# Recognition of an XkdX family protein by a nanobody

A single lysine stood out at the site chosen on the target, an XkdX family protein from Clostridia. It projected from a helix beside a cluster of aromatic rings, placing a positive charge next to a largely nonpolar surface. All structures and outcomes described here came from computation, and none was measured.

Target sequence: MAKAKEVTEAVDTSAEETIQEEVQHSDWFYKVKDYYDTKRWNLVMVKNAVKKDKITEEEYEEITGRKYKA

Starting nanobody: QVQLVESGGALVQPGGSLRLSCAASGFTISNAFMRWYRQAPGKEREWVAGIMPGGGYTSYEDSVEGRFTISRDDARNTVYLQMNSLKPEDTAVYYCAADDFSKPPAESEYWGQGTQVTVSS

Predicted structure:
Amino acid sequence: MAKAKEVTEAVDTSAEETIQEEVQHSDWFYKVKDYYDTKRWNLVMVKNAVKKDKITEEEYEEITGRKYKA
Amino acid sequence: QVQLVESGGALVQPGGSLRLSCAASGFTISNAFMRWYRQAPGKEREWVAGIMPGGGYTSYEDSVEGRFTISRDDARNTVYLQMNSLKPEDTAVYYCAADDFSKPPAESEYWGQGTQVTVSS
Repeated sequence: MAKAKEVTEAVDTSAEETIQEEVQHSDWFYKVKDYYDTKRWNLVMVKNAVKKDKITEEEYEEITGRKYKA
Repeated sequence: QVQLVESGGALVQPGGSLRLSCAASGFTISNAFMRWYRQAPGKEREWVAGIMPGGGYTSYEDSVEGRFTISRDDARNTVYLQMNSLKPEDTAVYYCAADDFSKPPAESEYWGQGTQVTVSS
């Protein structure tokens, strides 16, 4: 799930079918999103998950709809 | 083997107070999001309160905010729920739960077996 999909390029495979559309969310993204959406976590708790490297800054913005500020 | 063991549940009159404890073993709570849930007879389990690793951030279900306080003592590997101004509606089995952030999310969740709180005159 969190596995990077780093493909050595080169090749590959035909773009048609693809793996290229995979959403590459962090392992904890969906659980953090659920906690936020159900109001079990507030904004500062989601921000703390970024500080703990459980989700990325972009994922904070996707979950909360707000810009991340350190 | 991971265990969460709740204690402190009792019969108490409306307006009274109780302090619940949740002792963890088999993992350290220092990197865990710790929480309390409750389940009244015939109802679904509902979230009550949560506290982040480090203890600086808490959240509460609306009906308990201002009356209940979650806290943690990482040195004793224990989480507490101080319950004040208890009401009959607070009658439930109270469960402690953890999400251990040091584990993959699919393997991070643990639950205790519950302690009964009864608020009745």

Residues are numbered sequentially along each chain, without an antibody numbering scheme. The binder's CDR3 loop surrounded that lysine, Lys31, and reached target Trp28, while CDR1 and CDR2 covered the surface around target Trp41 and Met45. Each variant was made from the best design so far, called the template.

## 1. Positions 99 and 101

This variant put asparagine in place of binder Asp99 and isoleucine in place of Phe101, both in CDR3. The aspartate had formed a salt bridge with target Lys31 and a hydrogen bond with Tyr35, and the phenylalanine had lain against target Trp28, Trp41 and Lys54. Computed against the template, the swaps were negative for binding. No reliable binding geometry emerged, but losing either the charge or the ring could have been responsible.

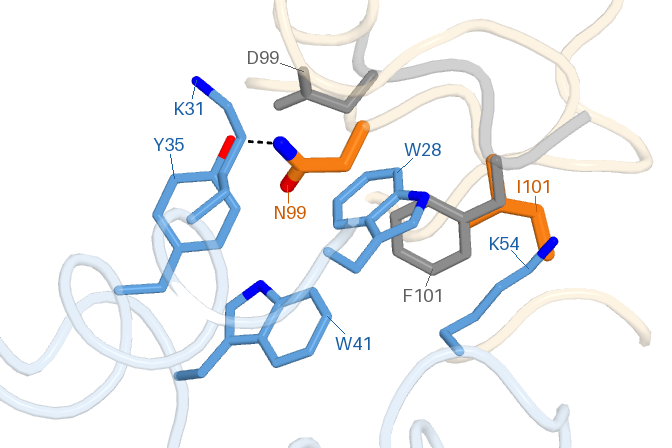
Asn99 and Ile101 near target Trp28, Lys31 and Trp41, with old side chains gray, new ones orange and target residues blue. The close-ups each come from a single predicted structure, whose polar contacts are dashed; the text goes by what most predictions agree on, which may be fewer bonds.

## 2. Positions 101 and 108

Isoleucine in place of binder Phe101 returned, now with phenylalanine in place of Ser108, which had touched target Trp28 and hydrogen-bonded to Lys31. In essence, the pair pushed predicted binding downward. The binder's placement was uncertain. Isoleucine may have covered the target's tryptophans less well than a flat ring, and phenylalanine offered the lysine no hydroxyl.

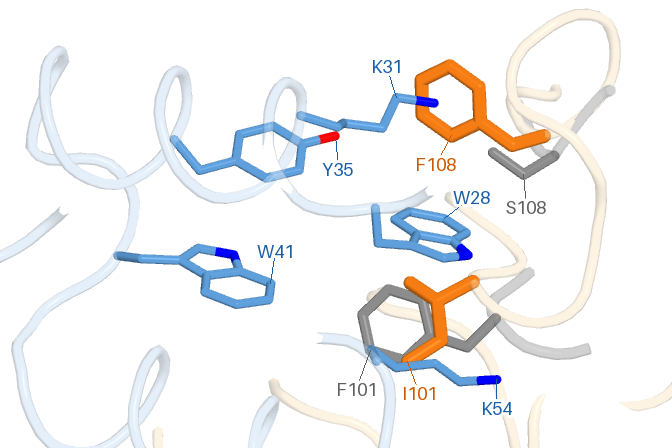
Ile101 and Phe108, overlaid on the template's pose, near target Trp28, Lys31 and Trp41.

## 3. Positions 101 and 105

CDR3 received aspartate in place of Phe101 and lysine in place of Pro105. The proline had rested on target Asp27 and Trp28, its backbone hydrogen-bonded to Lys31. Per the model, these swaps probably lowered affinity. The complex was poorly defined, though charges plausibly suited this aromatic patch badly.

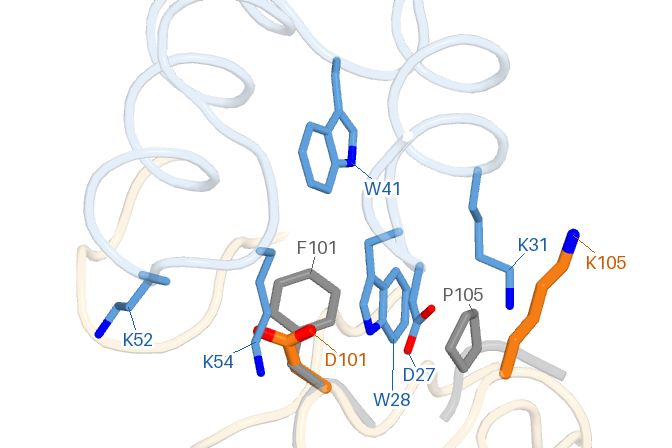
Asp101 and Lys105, overlaid on the template's pose, near target Asp27, Trp28 and Trp41.

## 4. Positions 57 and 59

CDR2 took methionine in place of Tyr57 and glutamine in place of Ser59. The tyrosine had touched target Val44 and Asn48, while the serine had met target Met45 and hydrogen-bonded to the Arg40 backbone. The likely effect, as modelled, was stronger binding, and this variant became the template.

The methionine kept the tyrosine's partners and added target Met45. The glutamine hydrogen-bonded to the backbone of target Lys39 and lay along Arg40 and Met45. Flexible side chains may have followed this surface more closely, although neither swap could be credited alone.

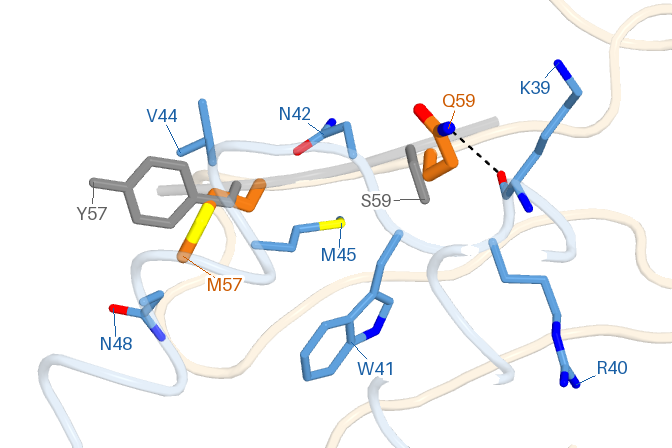
Met57 and Gln59 near target Lys39, Arg40, Val44, Met45 and Asn48.

## 5. Positions 59 and 101

Serine in place of binder Gln59, the partner of target Lys39, came with proline in place of Phe101, whose backbone had hydrogen-bonded to target Lys54. Once both were introduced, the predicted interaction weakened greatly. No dependable pose was found. Proline, lacking both an aromatic ring and an amide hydrogen, may have disrupted the packing and shape of CDR3.

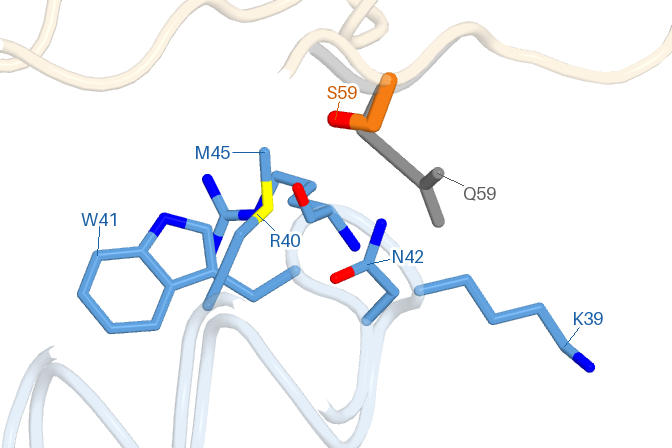
Ser59, overlaid on the template's pose, near target Lys39, Arg40 and Met45.

## 6. Positions 33 and 104

The binder took leucine in place of Phe33, a CDR1 ring set against target Tyr35 and Trp41, and serine in place of Pro104, which had only grazed target Trp28. Compared with the template, the computed result was negative for binding.

The leucine met target Trp41 and Met45 but left Tyr35, and the serine stayed peripheral. Binder Met52 and Phe101 gained contacts, while Arg35 and Gln59 lost their hydrogen bonds to the target, suggesting that the nanobody had settled differently.

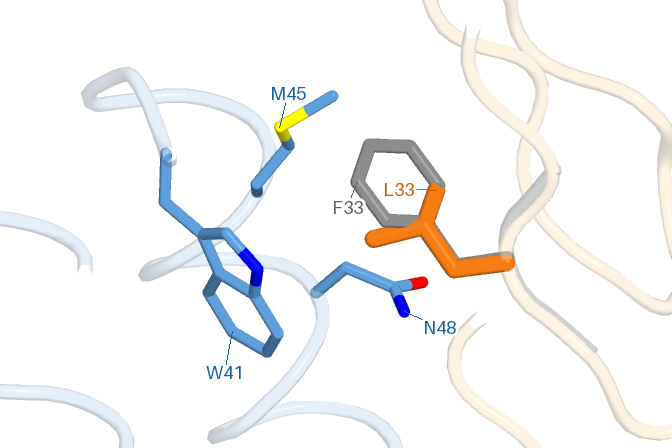
Leu33 near target Trp41, Met45 and Asn48, with the old binder overlaid on the new pose.

## 7. Positions 57 and 99

Tyrosine in place of binder Met57, which had covered target Val44, Met45 and Asn48, accompanied phenylalanine in place of Asp99, the partner of target Lys31 and Tyr35. Overall, the swaps pushed predicted binding sharply downward. The contacts could not be assigned. Since the starting design had accommodated Tyr57, suspicion fell mainly on replacing a small anion with a bulky ring beside the lysine.

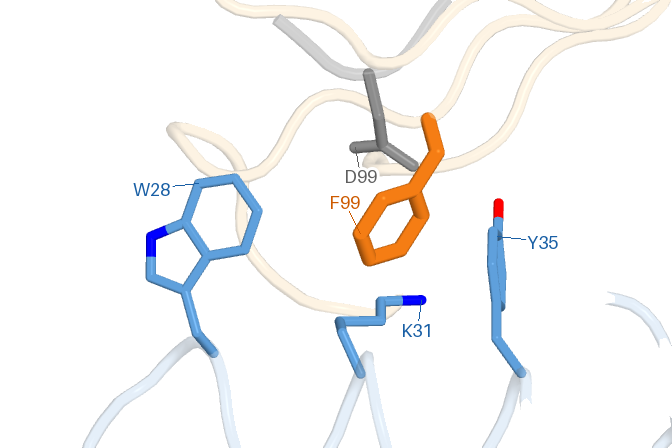
Phe99 near target Trp28, Lys31 and Tyr35.

## 8. Positions 35 and 59

Next came methionine in place of binder Arg35 and tryptophan in place of Gln59. The old residues had hydrogen-bonded to target Tyr35 and the Lys39 backbone, respectively. According to the model, affinity probably fell. The pose was unresolved, leaving lost hydrogen bonds and crowding by the indole as possible causes.

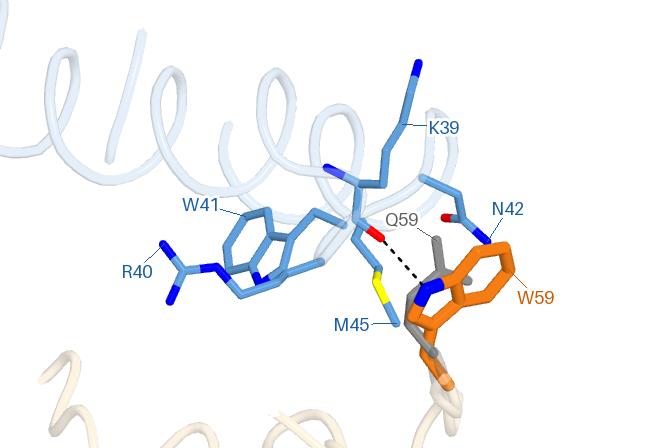
Trp59 near target Lys39, Arg40 and Met45.

## 9. Positions 59 and 103

Serine in place of binder Gln59, which had reached target Lys39, Arg40 and Met45, was paired with proline in place of Lys103, which had merely brushed target Trp28. The expected effect was weaker binding. Without a trustworthy pose, the serine's shorter reach could not be separated from the proline's constraint on CDR3.

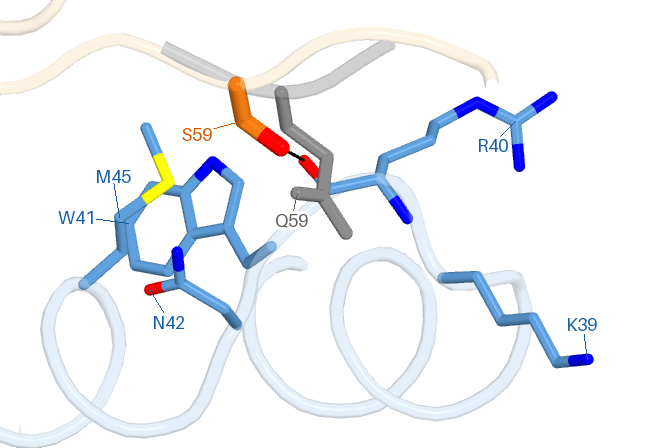
Ser59 near target Lys39, Arg40 and Met45.

## 10. Positions 101 and 105

This variant carried tryptophan in place of binder Phe101 and aspartate in place of Pro105. Both old residues had leaned on target Trp28. With these swaps introduced, the modelled interaction weakened markedly. No clear arrangement emerged. The indole may have been too large, or the new carboxylate may have been repelled by target Asp27.

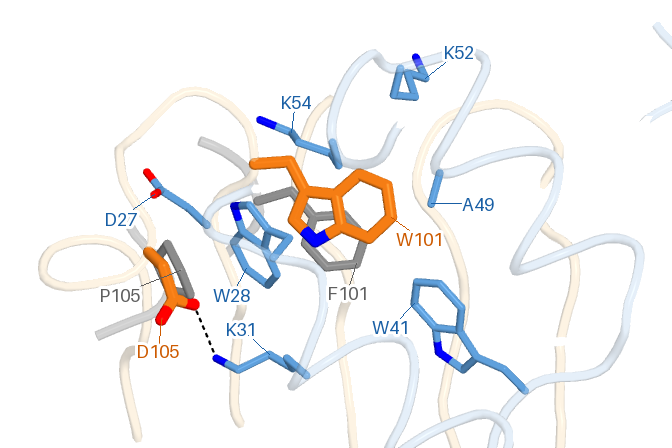
Trp101 and Asp105 near target Asp27, Trp28, Trp41 and Lys54.

## 11. Positions 52 and 99

Leucine in place of binder Met52, which had lain on target Trp41 and Met45, came with arginine in place of Asp99, a counterion to target Lys31. Computed against the template, the pair was strongly negative for binding. Although the geometry was uncertain, a positive charge facing the lysine offered a plausible reason.

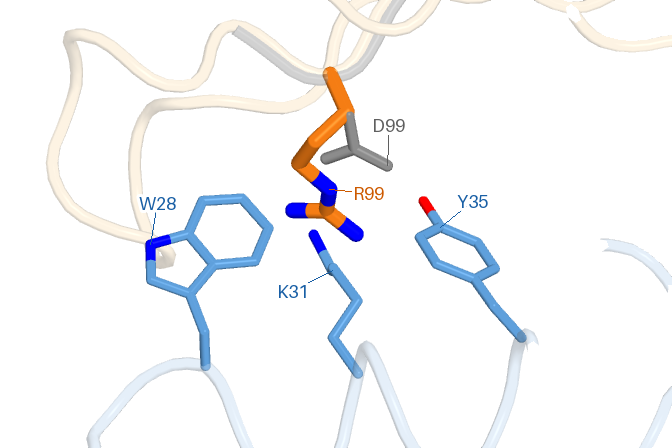
Arg99, overlaid on the template's pose, near target Trp28, Lys31 and Tyr35.

## 12. Positions 29 and 109

The binder received phenylalanine in place of Ile29, a CDR1 residue with no lasting target contact, and aspartate in place of Glu109, which had formed a salt bridge from CDR3 to target Lys31. In essence, the swaps pushed predicted binding upward, and both entered the template.

The phenylalanine made no lasting contact either. The aspartate kept the salt bridge, and binder Asp99 regained a contact with target Trp28. The shorter acid may have drawn CDR3 closer, though an indirect effect through CDR1 remained possible.

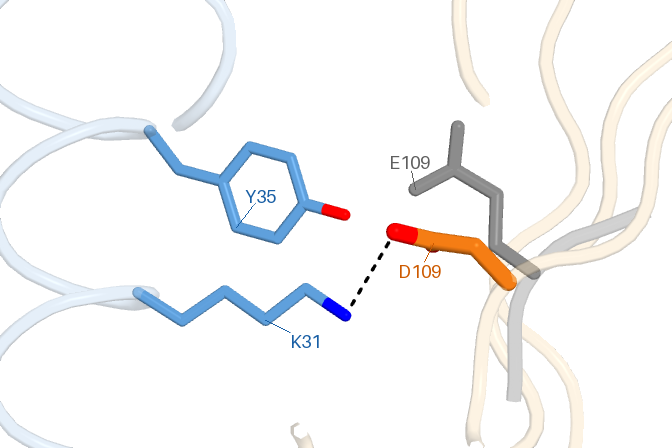
Asp109 near target Lys31 and Tyr35.

## 13. Positions 31 and 33

CDR1 took aspartate in place of Asn31, which had no regular partner on the target, and tyrosine in place of Phe33, which had rested on target Tyr35 and Trp41. Per the model, the swaps probably boosted affinity, and they were carried forward.

The tyrosine kept the same aromatic neighbours, the aspartate found no steady partner, and binder Pro105 now also pressed against target Lys31. These contacts explained little, although added negative charge may have complemented a site rich in basic residues.

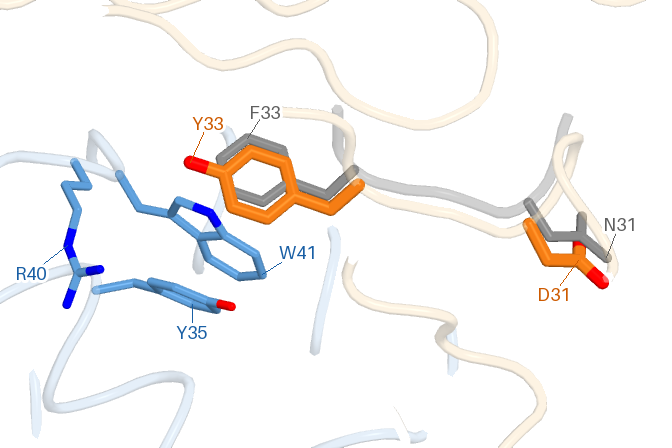
Binder Asp31 and Tyr33, shown with target Tyr35, Arg40 and Trp41.

## 14. Positions 100 and 101

Serine in place of binder Asp100, which had skimmed target Trp28, accompanied tryptophan in place of Phe101, which had contacted target Trp28 and Trp41. The likely effect, by prediction, was much weaker binding.

The serine remained marginal. The tryptophan kept the old contacts and added packing against target Lys54, while binder Pro105 lost its packing against target Lys31. Such small differences did not account for so large a decline. Ring size or lost charge may have mattered.

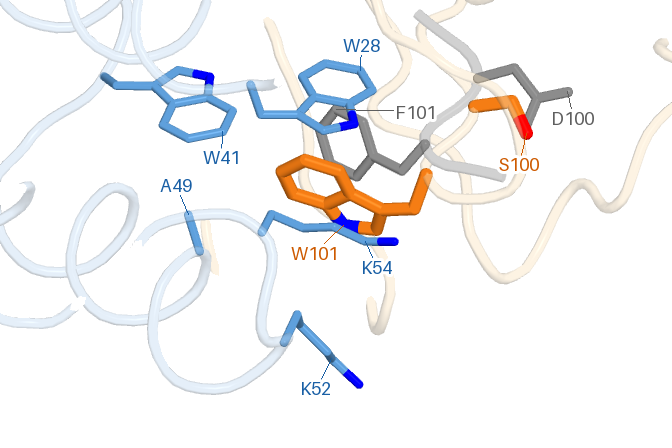
Ser100 and Trp101 near target Trp28, Trp41 and Lys54.

## 15. Positions 108 and 109

CDR3 received glutamate in place of Ser108 and threonine in place of Asp109. The old residues had held target Lys31 by a hydrogen bond and a salt bridge, respectively. Once the swaps were made, the computed interaction weakened greatly.

The glutamate made no stable contact and the threonine scarcely reached the lysine. Moving the acid one position along apparently failed to replace the salt bridge, and a new backbone hydrogen bond from binder Lys103 to target Trp28 did not compensate.

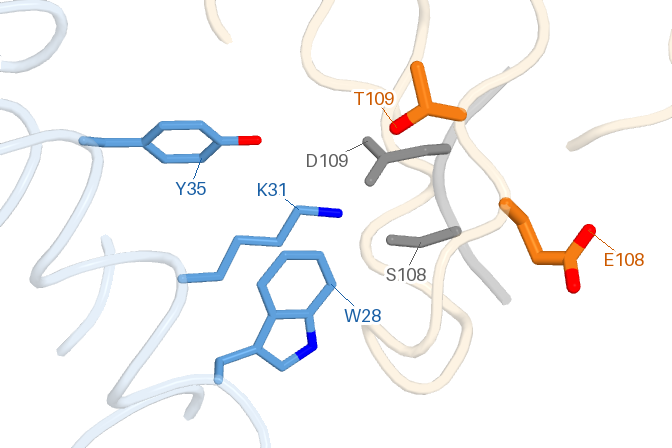
Glu108 and Thr109 near target Trp28, Lys31 and Tyr35.

## 16. Positions 33 and 35

CDR1 took valine in place of Tyr33, which had lain against target Tyr35 and Trp41, and tyrosine in place of Arg35, by then only in glancing contact with target Tyr35. Computed against the template, the result was strongly negative for binding.

The valine hardly reached target Trp41, to which the binder's new tyrosine hydrogen-bonded. Lost aromatic packing at position 33 may have outweighed this bond and the contacts gained elsewhere.

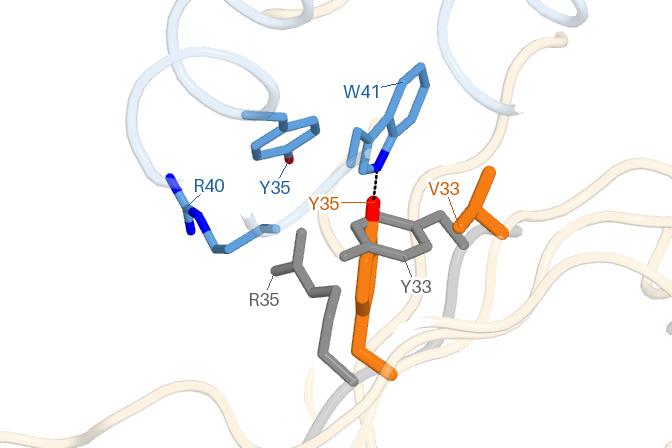
Binder Val33 and Tyr35 near the target's Tyr35, Arg40 and Trp41.

## What the target asked of a binder

Variant 13 was the best design, with predicted binding far better than that of the start. It carried the new residues Phe29, Asp31, Tyr33, Met57, Gln59 and Asp109.

Final sequence: QVQLVESGGALVQPGGSLRLSCAASGFTFSDAYMRWYRQAPGKEREWVAGIMPGGGMTQYEDSVEGRFTISRDDARNTVYLQMNSLKPEDTAVYYCAADDFSKPPAESDYWGQGTQVTVSS

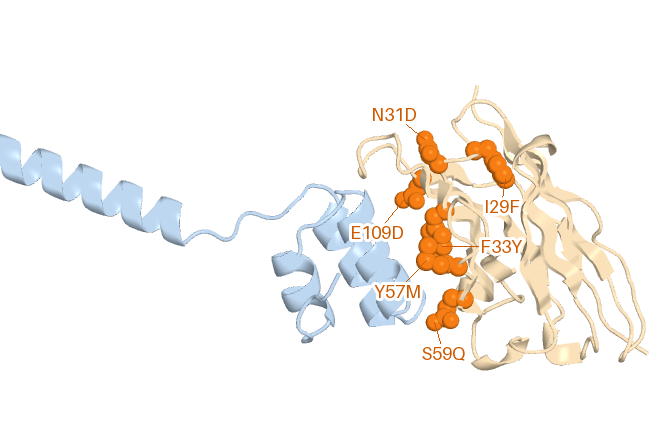
The final complex, with the target pale blue, the binder pale orange and side chains that differ from the start as orange spheres.

The predictions favored enclosing target Lys31 with short acids at binder positions 99 and 109, supported by the Ser108 hydroxyl and the Pro105 backbone. Against the target's aromatic cluster, they favored phenylalanine at 101, tyrosine at 33 and the compact ring of Pro105. In CDR2, flexible methionines at 52 and 57 covered target Met45, and glutamine at 59 reached the backbone of target Lys39. The binder's framework residues Tyr37 and Trp47 held target Arg40 but were never varied.

The predictions disfavored variants that removed the acid at 99 or 109, put an aliphatic residue at 33, or replaced Phe101, even with tryptophan. Because every swap came paired with another, these preferences remained inferences, best supported where different pairs pointed the same way.